The target was a HEAT repeat domain-containing protein from Gammaproteobacteria.

Target sequence: MTLEQAIANWDGKSASDIKEIYQRHCGTDSFTASLIKSLAPGDLQIGASWLLKHYLENNNTLDSDQLSAIYQSLSALGHWQARLHILQCIPMMPIGKPETKTVEGFLRSCLADSNKFIRAWAYNGFFELAMQYPEYRPETRQFFDMALRDEAPSVKARIRNIMQSSAYQKAFED

Starting minibinder sequence: RSILEYLAESKDNEETAKKLLAFFKRNNIDTSSVKGIDTVEGVWEQVNALGSSSEGEFIEFED

Computed backbone of the complex, before any changes:
Amino acid sequence: MTLEQAIANWDGKSASDIKEIYQRHCGTDSFTASLIKSLAPGDLQIGASWLLKHYLENNNTLDSDQLSAIYQSLSALGHWQARLHILQCIPMMPIGKPETKTVEGFLRSCLADSNKFIRAWAYNGFFELAMQYPEYRPETRQFFDMALRDEAPSVKARIRNIMQSSAYQKAFED
Amino acid sequence: RSILEYLAESKDNEETAKKLLAFFKRNNIDTSSVKGIDTVEGVWEQVNALGSSSEGEFIEFED
Repeated sequence: MTLEQAIANWDGKSASDIKEIYQRHCGTDSFTASLIKSLAPGDLQIGASWLLKHYLENNNTLDSDQLSAIYQSLSALGHWQARLHILQCIPMMPIGKPETKTVEGFLRSCLADSNKFIRAWAYNGFFELAMQYPEYRPETRQFFDMALRDEAPSVKARIRNIMQSSAYQKAFED
Repeated sequence: RSILEYLAESKDNEETAKKLLAFFKRNNIDTSSVKGIDTVEGVWEQVNALGSSSEGEFIEFED
């Protein structure tokens, strides 16, 4: 069974099934290329983005061409679960200079999402962007200040955790 | 349904926080990393910790 067929057969809910897909396929040379291709519009992107997140969580890395391809797929992510998975990957996916405008635009759209997890991780995404590209720090601080007034309690909690981090304090407060 | 789906649909209020705290205890979820887990704010911090990993999103929630 191909990776794409296995993802297509996954019910979107079974953790054991998608972990088995990962274990079976993660050693193949085409694994990451197939995942990136599967971020195209459609039903494969939920499972593909989960597998990509899991790959990065297992201390694997992606090269600059693969990172660029992922960031160029952001507009194709129609499923909120796929958007969430990729937002959560940003801390493990260095943003190249050519991709900054695309990532910024995606993050802005996610700040307006009806789903509070998408918004929470969009704020986290702006933090990651601003850590790499200091020109984003003033606006990211403004977004954080606004969110601490107006956002849902769980989103505020994520923002407070970021603001309590050593990295944030060194970059935004020093 | 998963904890992630439940949280996406729920209100961020004290009633939900109490349900989540009971859920953490029922499932023996380690909350030791969260200071003040007995507060509403501490519950939201634990939610963030669970939801951040690829495996955490599939934990089943049952009210």

Every structure and outcome described here was computed, and none was measured.

## Mutant 1: N48->K

All told, the N48->K mutant was predicted to bind the target far more weakly than the starting design, which remained the template. N48, on the binder's third helix, had only grazed target S154, A157 and R158. With lysine there, the binder could not be placed reliably. One plausible cause was the new positive charge close to target R158.

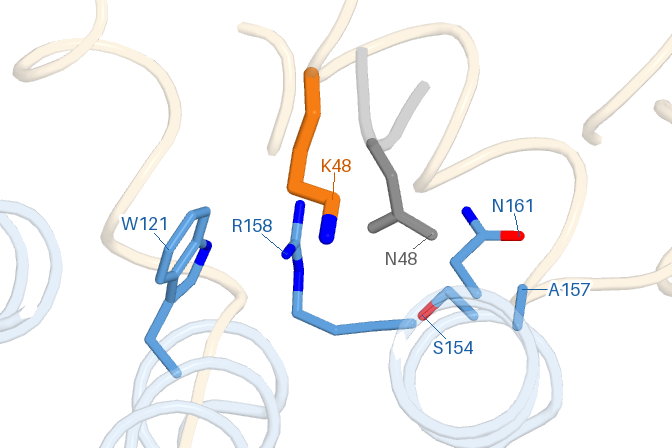
Close-up of N48->K laid onto the template's pose, with the old side chain gray, the new one orange, and target W121, S154, A157, R158 and N161 blue. The close-ups each come from a single predicted structure, whose polar contacts are dashed; the text goes by what most predictions agree on, which may be fewer bonds.

## Mutant 2: S53->T

Our calculations indicated that S53->T was roughly neutral toward complex formation, and the change was not kept. Serine and threonine at this binder loop position both made only glancing contact with target K53 and E57, so the extra methyl group apparently had little to act on.

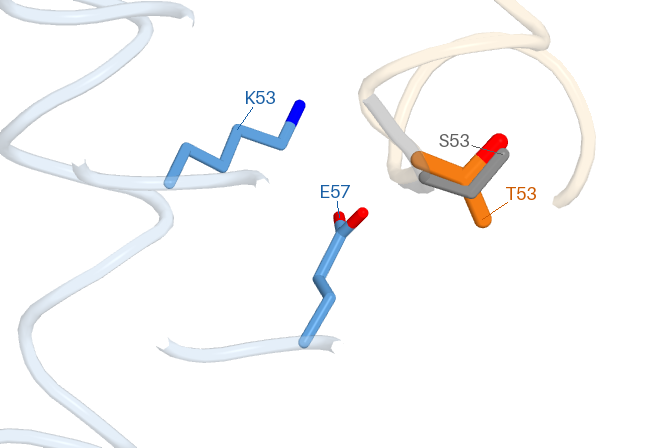
Close-up of S53->T beside target K53 and E57.

## Mutant 3: N48->F

The sequence containing N48->F was predicted to bind about as tightly as the template, which stayed in place. Where asparagine had hardly reached the target, the ring lay against target F117, A120, W121, S154 and R158. However, binder A8 lost its contact with target F117. The rigid ring may have cost as much as it gained: more contact at one position need not improve the whole interface.

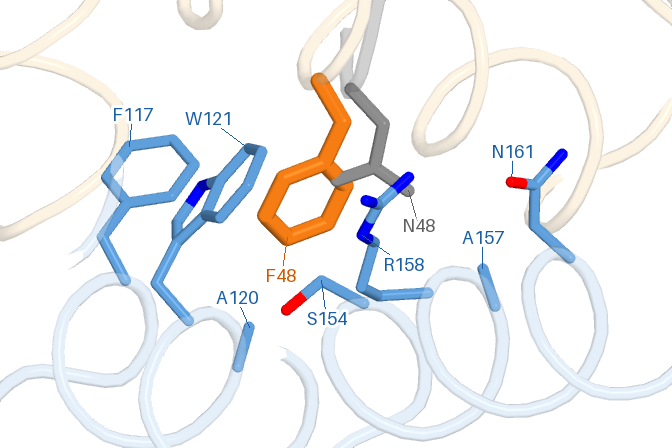
Close-up of N48->F among target F117, A120, W121, S154 and R158.

## Mutant 4: F58->D

The computed outcome of F58->D for engagement of the target was a large loss. In the template, F58 extended from the binder's C-terminal loop into a mostly nonpolar patch formed by target W10, K13, A15, I18 and W50. The mutant gave no trustworthy arrangement of the complex. Aspartate, short and costly to strip of water, was probably a poor match for that surface.

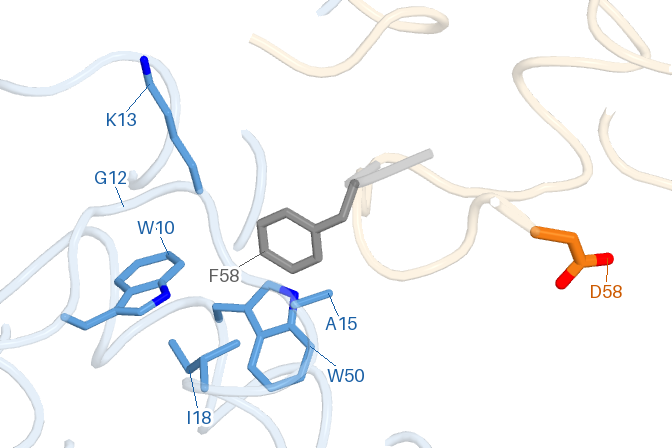
Close-up of F58->D laid onto the template's pose, with target W10, K13, A15, I18 and W50.

## Mutant 5: E41->R

Introducing E41->R gave a steep decline in predicted binding. E41, on the binder's third helix, had formed a salt bridge with target R160, whereas the mutant had no dependable placement on the target. Reversing the charge presumably turned an attraction into a repulsion between two arginines.

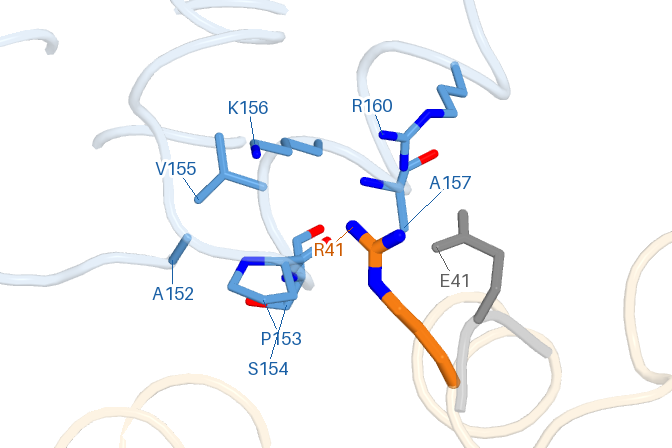
Close-up of E41->R laid onto the template's pose, with target P153, K156, A157 and R160.

## Mutant 6: N48->M

All told, the N48->M mutant was predicted to bind more strongly, and it became the template. Methionine replaced the faint contacts of asparagine with packing against target F117, S154 and R158. Set beside lysine and phenylalanine at this position, it suggested that the site preferred a side chain that was both nonpolar and flexible enough to fit between its neighbors.

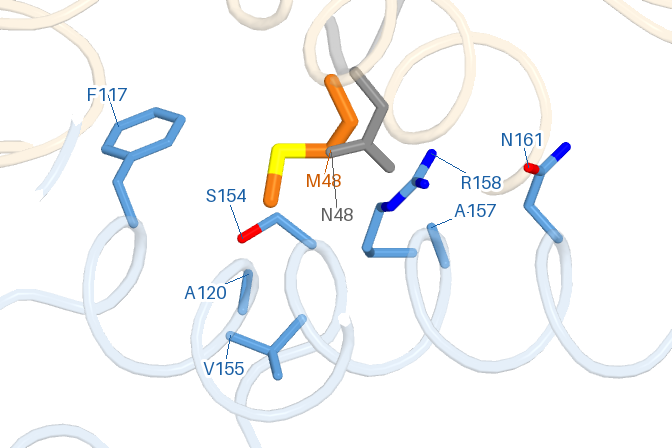
Close-up of N48->M among target F117, A120, S154, A157 and R158.

## Mutant 7: S52->L

Our calculations indicated that S52->L made little difference to complex formation, so the template kept serine. Both residues, late in the binder's third helix, made a backbone hydrogen bond to target K53. Leucine leaned on target F117 where serine had leaned on W121, perhaps an even trade. New contacts elsewhere, including binder A8 with target W80, brought no clear benefit.

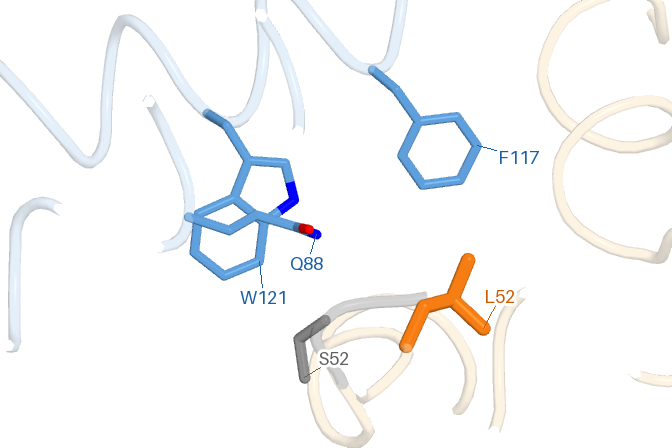
Close-up of S52->L with target Q88, F117 and W121.

## Mutant 8: E57->L

The sequence containing E57->L bound more loosely in the prediction and was set aside. Binder E57, in the C-terminal loop, had rested against target H85 and formed a hydrogen bond with it. Leucine merely brushed target W50, K53 and H85. Its side chain could not make that bond and seemed to offer too little packing in return.

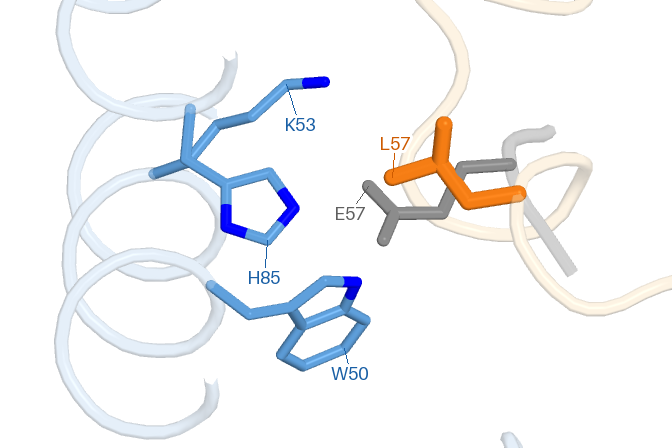
Close-up of binder E57->L with target W50, K53 and H85.

## Mutant 9: D12->M

For engagement of the target, the predicted outcome of D12->M was a heavy loss. D12, in the loop after the binder's first helix, had made a salt bridge with target K116 and hydrogen bonds to both the backbone and side chain of target S154. Methionine still touched target P153 and S154 but made none of those polar links. Gains in the binder's C-terminal loop did not compensate, which suggested that the small carboxylate had served as an anchor.

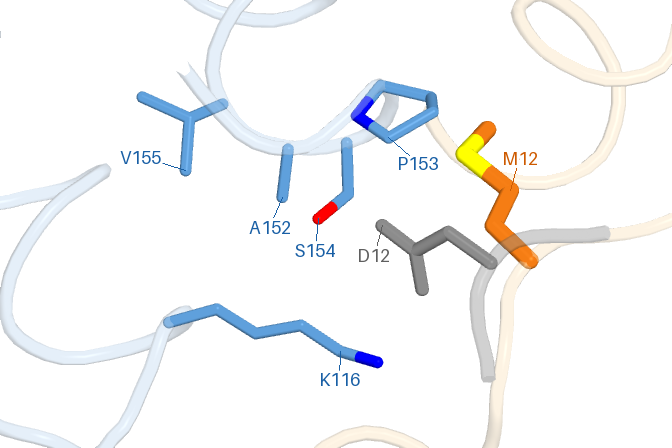
Close-up of D12->M with target K116, P153 and S154.

## Mutant 10: E55->R

Introducing E55->R produced a decline in modelled binding. In the template, E55 of the binder's C-terminal loop formed a salt bridge with target K19. Arginine put a positive charge beside that same lysine, and the repulsion likely outweighed a new contact between binder M48 and target A120.

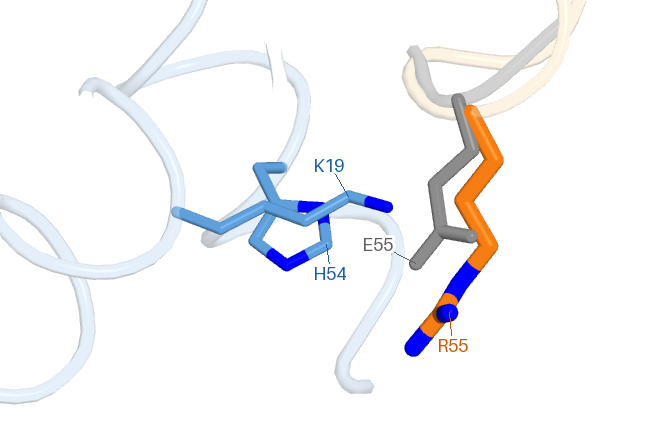
Close-up of E55->R with target K19 and H54.

## Mutant 11: S54->I

All told, the S54->I mutant was expected to bind more weakly. Binder S54, another loop residue, had nestled against target W50, K53 and H54, with backbone hydrogen bonds to target W50 and E57 and side-chain bonds to target H54 and E57. Isoleucine held no lasting contact. The binder shifted, gaining some contacts but losing the backbone bonds from its G51 and S52 to target Q88 and K53. The site probably needed a small side chain, a hydroxyl, or both.

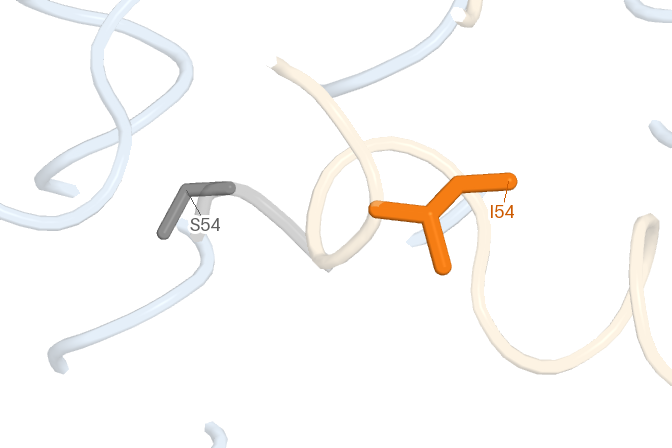
Close-up of S54->I, with the template laid onto the mutant's pose.

## Mutant 12: S54->V

Our calculations indicated that S54->V strongly disfavored complex formation. Valine also lost the serine's hydrogen bonds and packing, and the binder moved again, parting its G51 from target Q88 and its E57 from target H85. Both branched, nonpolar replacements thus appeared unsuited to this site. The contacts did not explain why the smaller one fared worse.

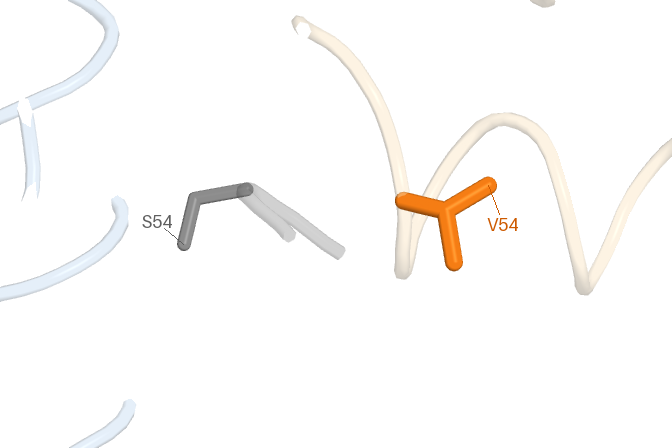
Close-up of S54->V, with the template laid onto the mutant's pose.

## Mutant 13: F58->L

The sequence containing F58->L was predicted to bind more tightly and became the template, now carrying M48 and L58. Leucine kept the contacts with target W10, A15 and W50 while giving up K13 and I18. Elsewhere, binder E57 gained a salt bridge with target K53, and binder E55 and A8 reached target H54 and W80, respectively. Unlike aspartate, leucine preserved the position's nonpolar character, and its smaller size may have let the loop settle better.

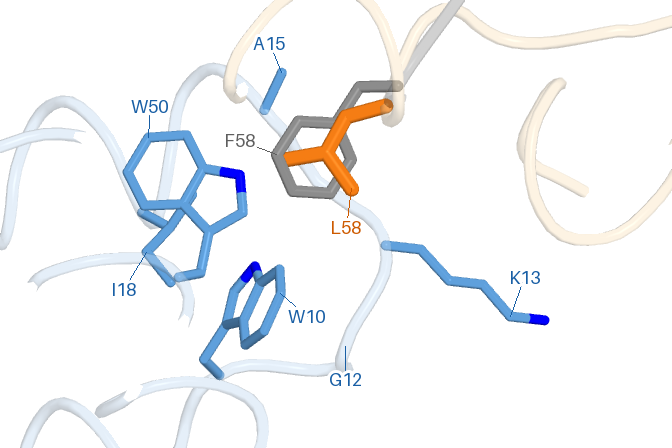
Close-up of F58->L among target W10, K13, A15, I18 and W50.

## Mutant 14: S2->T

The computed outcome of S2->T for engagement of the target was essentially no change, and it was not carried forward. S2, near the binder's N-terminus, had no persistent partner. Threonine touched target K13, which also gained a salt bridge from binder E5, while binder S10 added a hydrogen bond to target K116. These links may have been too exposed to water to matter.

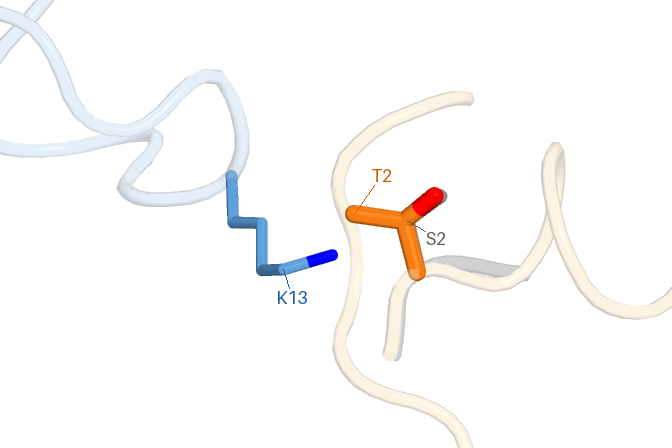
Close-up of S2->T beside target K13.

## Mutant 15: E57->K

Introducing E57->K led to a sharp decline in predicted binding. In this template, binder E57 lay against target W50 and H85, hydrogen-bonded to H85 and paired with target K53. Lysine kept none of this, and nearby binder S54 and L58 lost contacts too. Repulsion from target K53 could explain why reversing the charge looked more damaging than removing it with leucine, although those mutants had different templates.

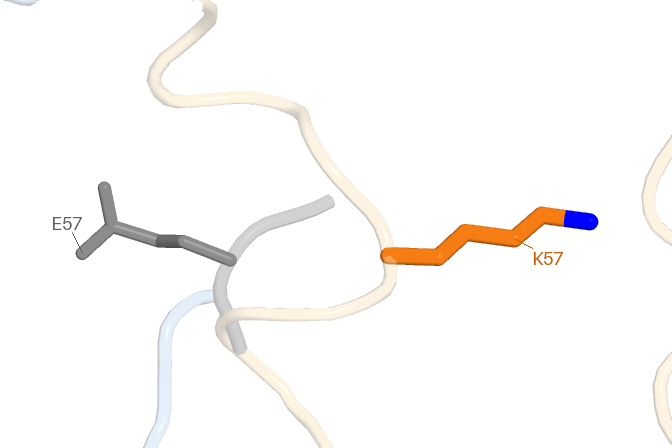
Close-up of binder E57->K, with the template laid onto the mutant's pose.

## Mutant 16: G51->I

All told, the G51->I mutant was predicted to bind more strongly, and it became the template. Glycine, in the binder's third helix, had offered only a backbone hydrogen bond to target Q88. Isoleucine kept it, added one to target K53 and pressed against target F117 and W121. Binder M48 gained contact with target W121 as binder S52 lost it, and binder A8 met target F117. The new side chain probably filled a gap over these aromatic rings.

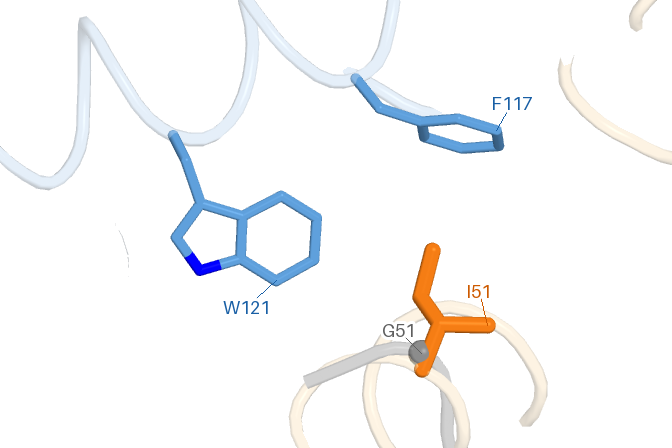
Close-up of G51->I with target F117 and W121.

## What the target wanted

The best design combined N48->M, G51->I and F58->L. Its predicted binding was far better than that of the starting design, and its interface was modelled with confidence.

Final sequence: RSILEYLAESKDNEETAKKLLAFFKRNNIDTSSVKGIDTVEGVWEQVMALISSSEGELIEFED

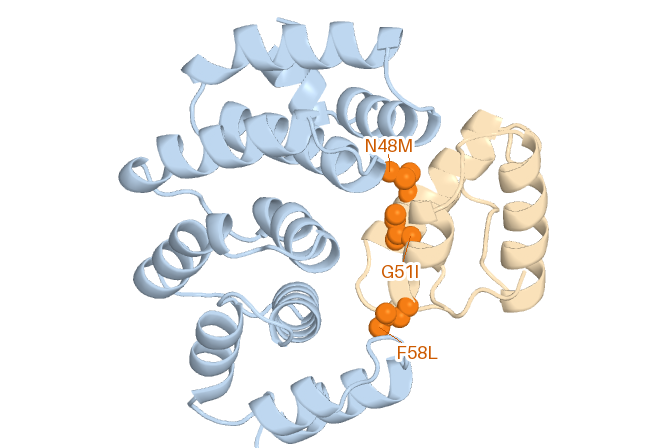
The whole final complex, with the target pale blue, the binder pale orange, and the side chains from N48->M, G51->I and F58->L as orange spheres.

The predictions favored nonpolar, nonaromatic side chains on two target patches: methionine at binder position 48 and isoleucine at 51 over target F117 and W121, and leucine at 58 against target W10, A15 and W50. Phenylalanine did less well at both 48 and 58. Binder L4, L7 and A8 together covered target W80, L84 and F117, and binder W44 lay on target P153 and S154, but their importance went untested.

Around these patches, the predictions favored specific polar residues: binder D12 for target K116 and S154, binder S54 for target H54 and E57, binder E55 for target K19, and binder E57 for target K53 and H85. They also favored glutamate over arginine at binder position 41, although its salt bridge to target R160 was not among the final contacts. The changes they disfavored were positive charges at binder positions 41, 48, 55 and 57, aspartate at 58, and nonpolar replacements for the hydrogen-bonding side chains at 12, 54 and 57.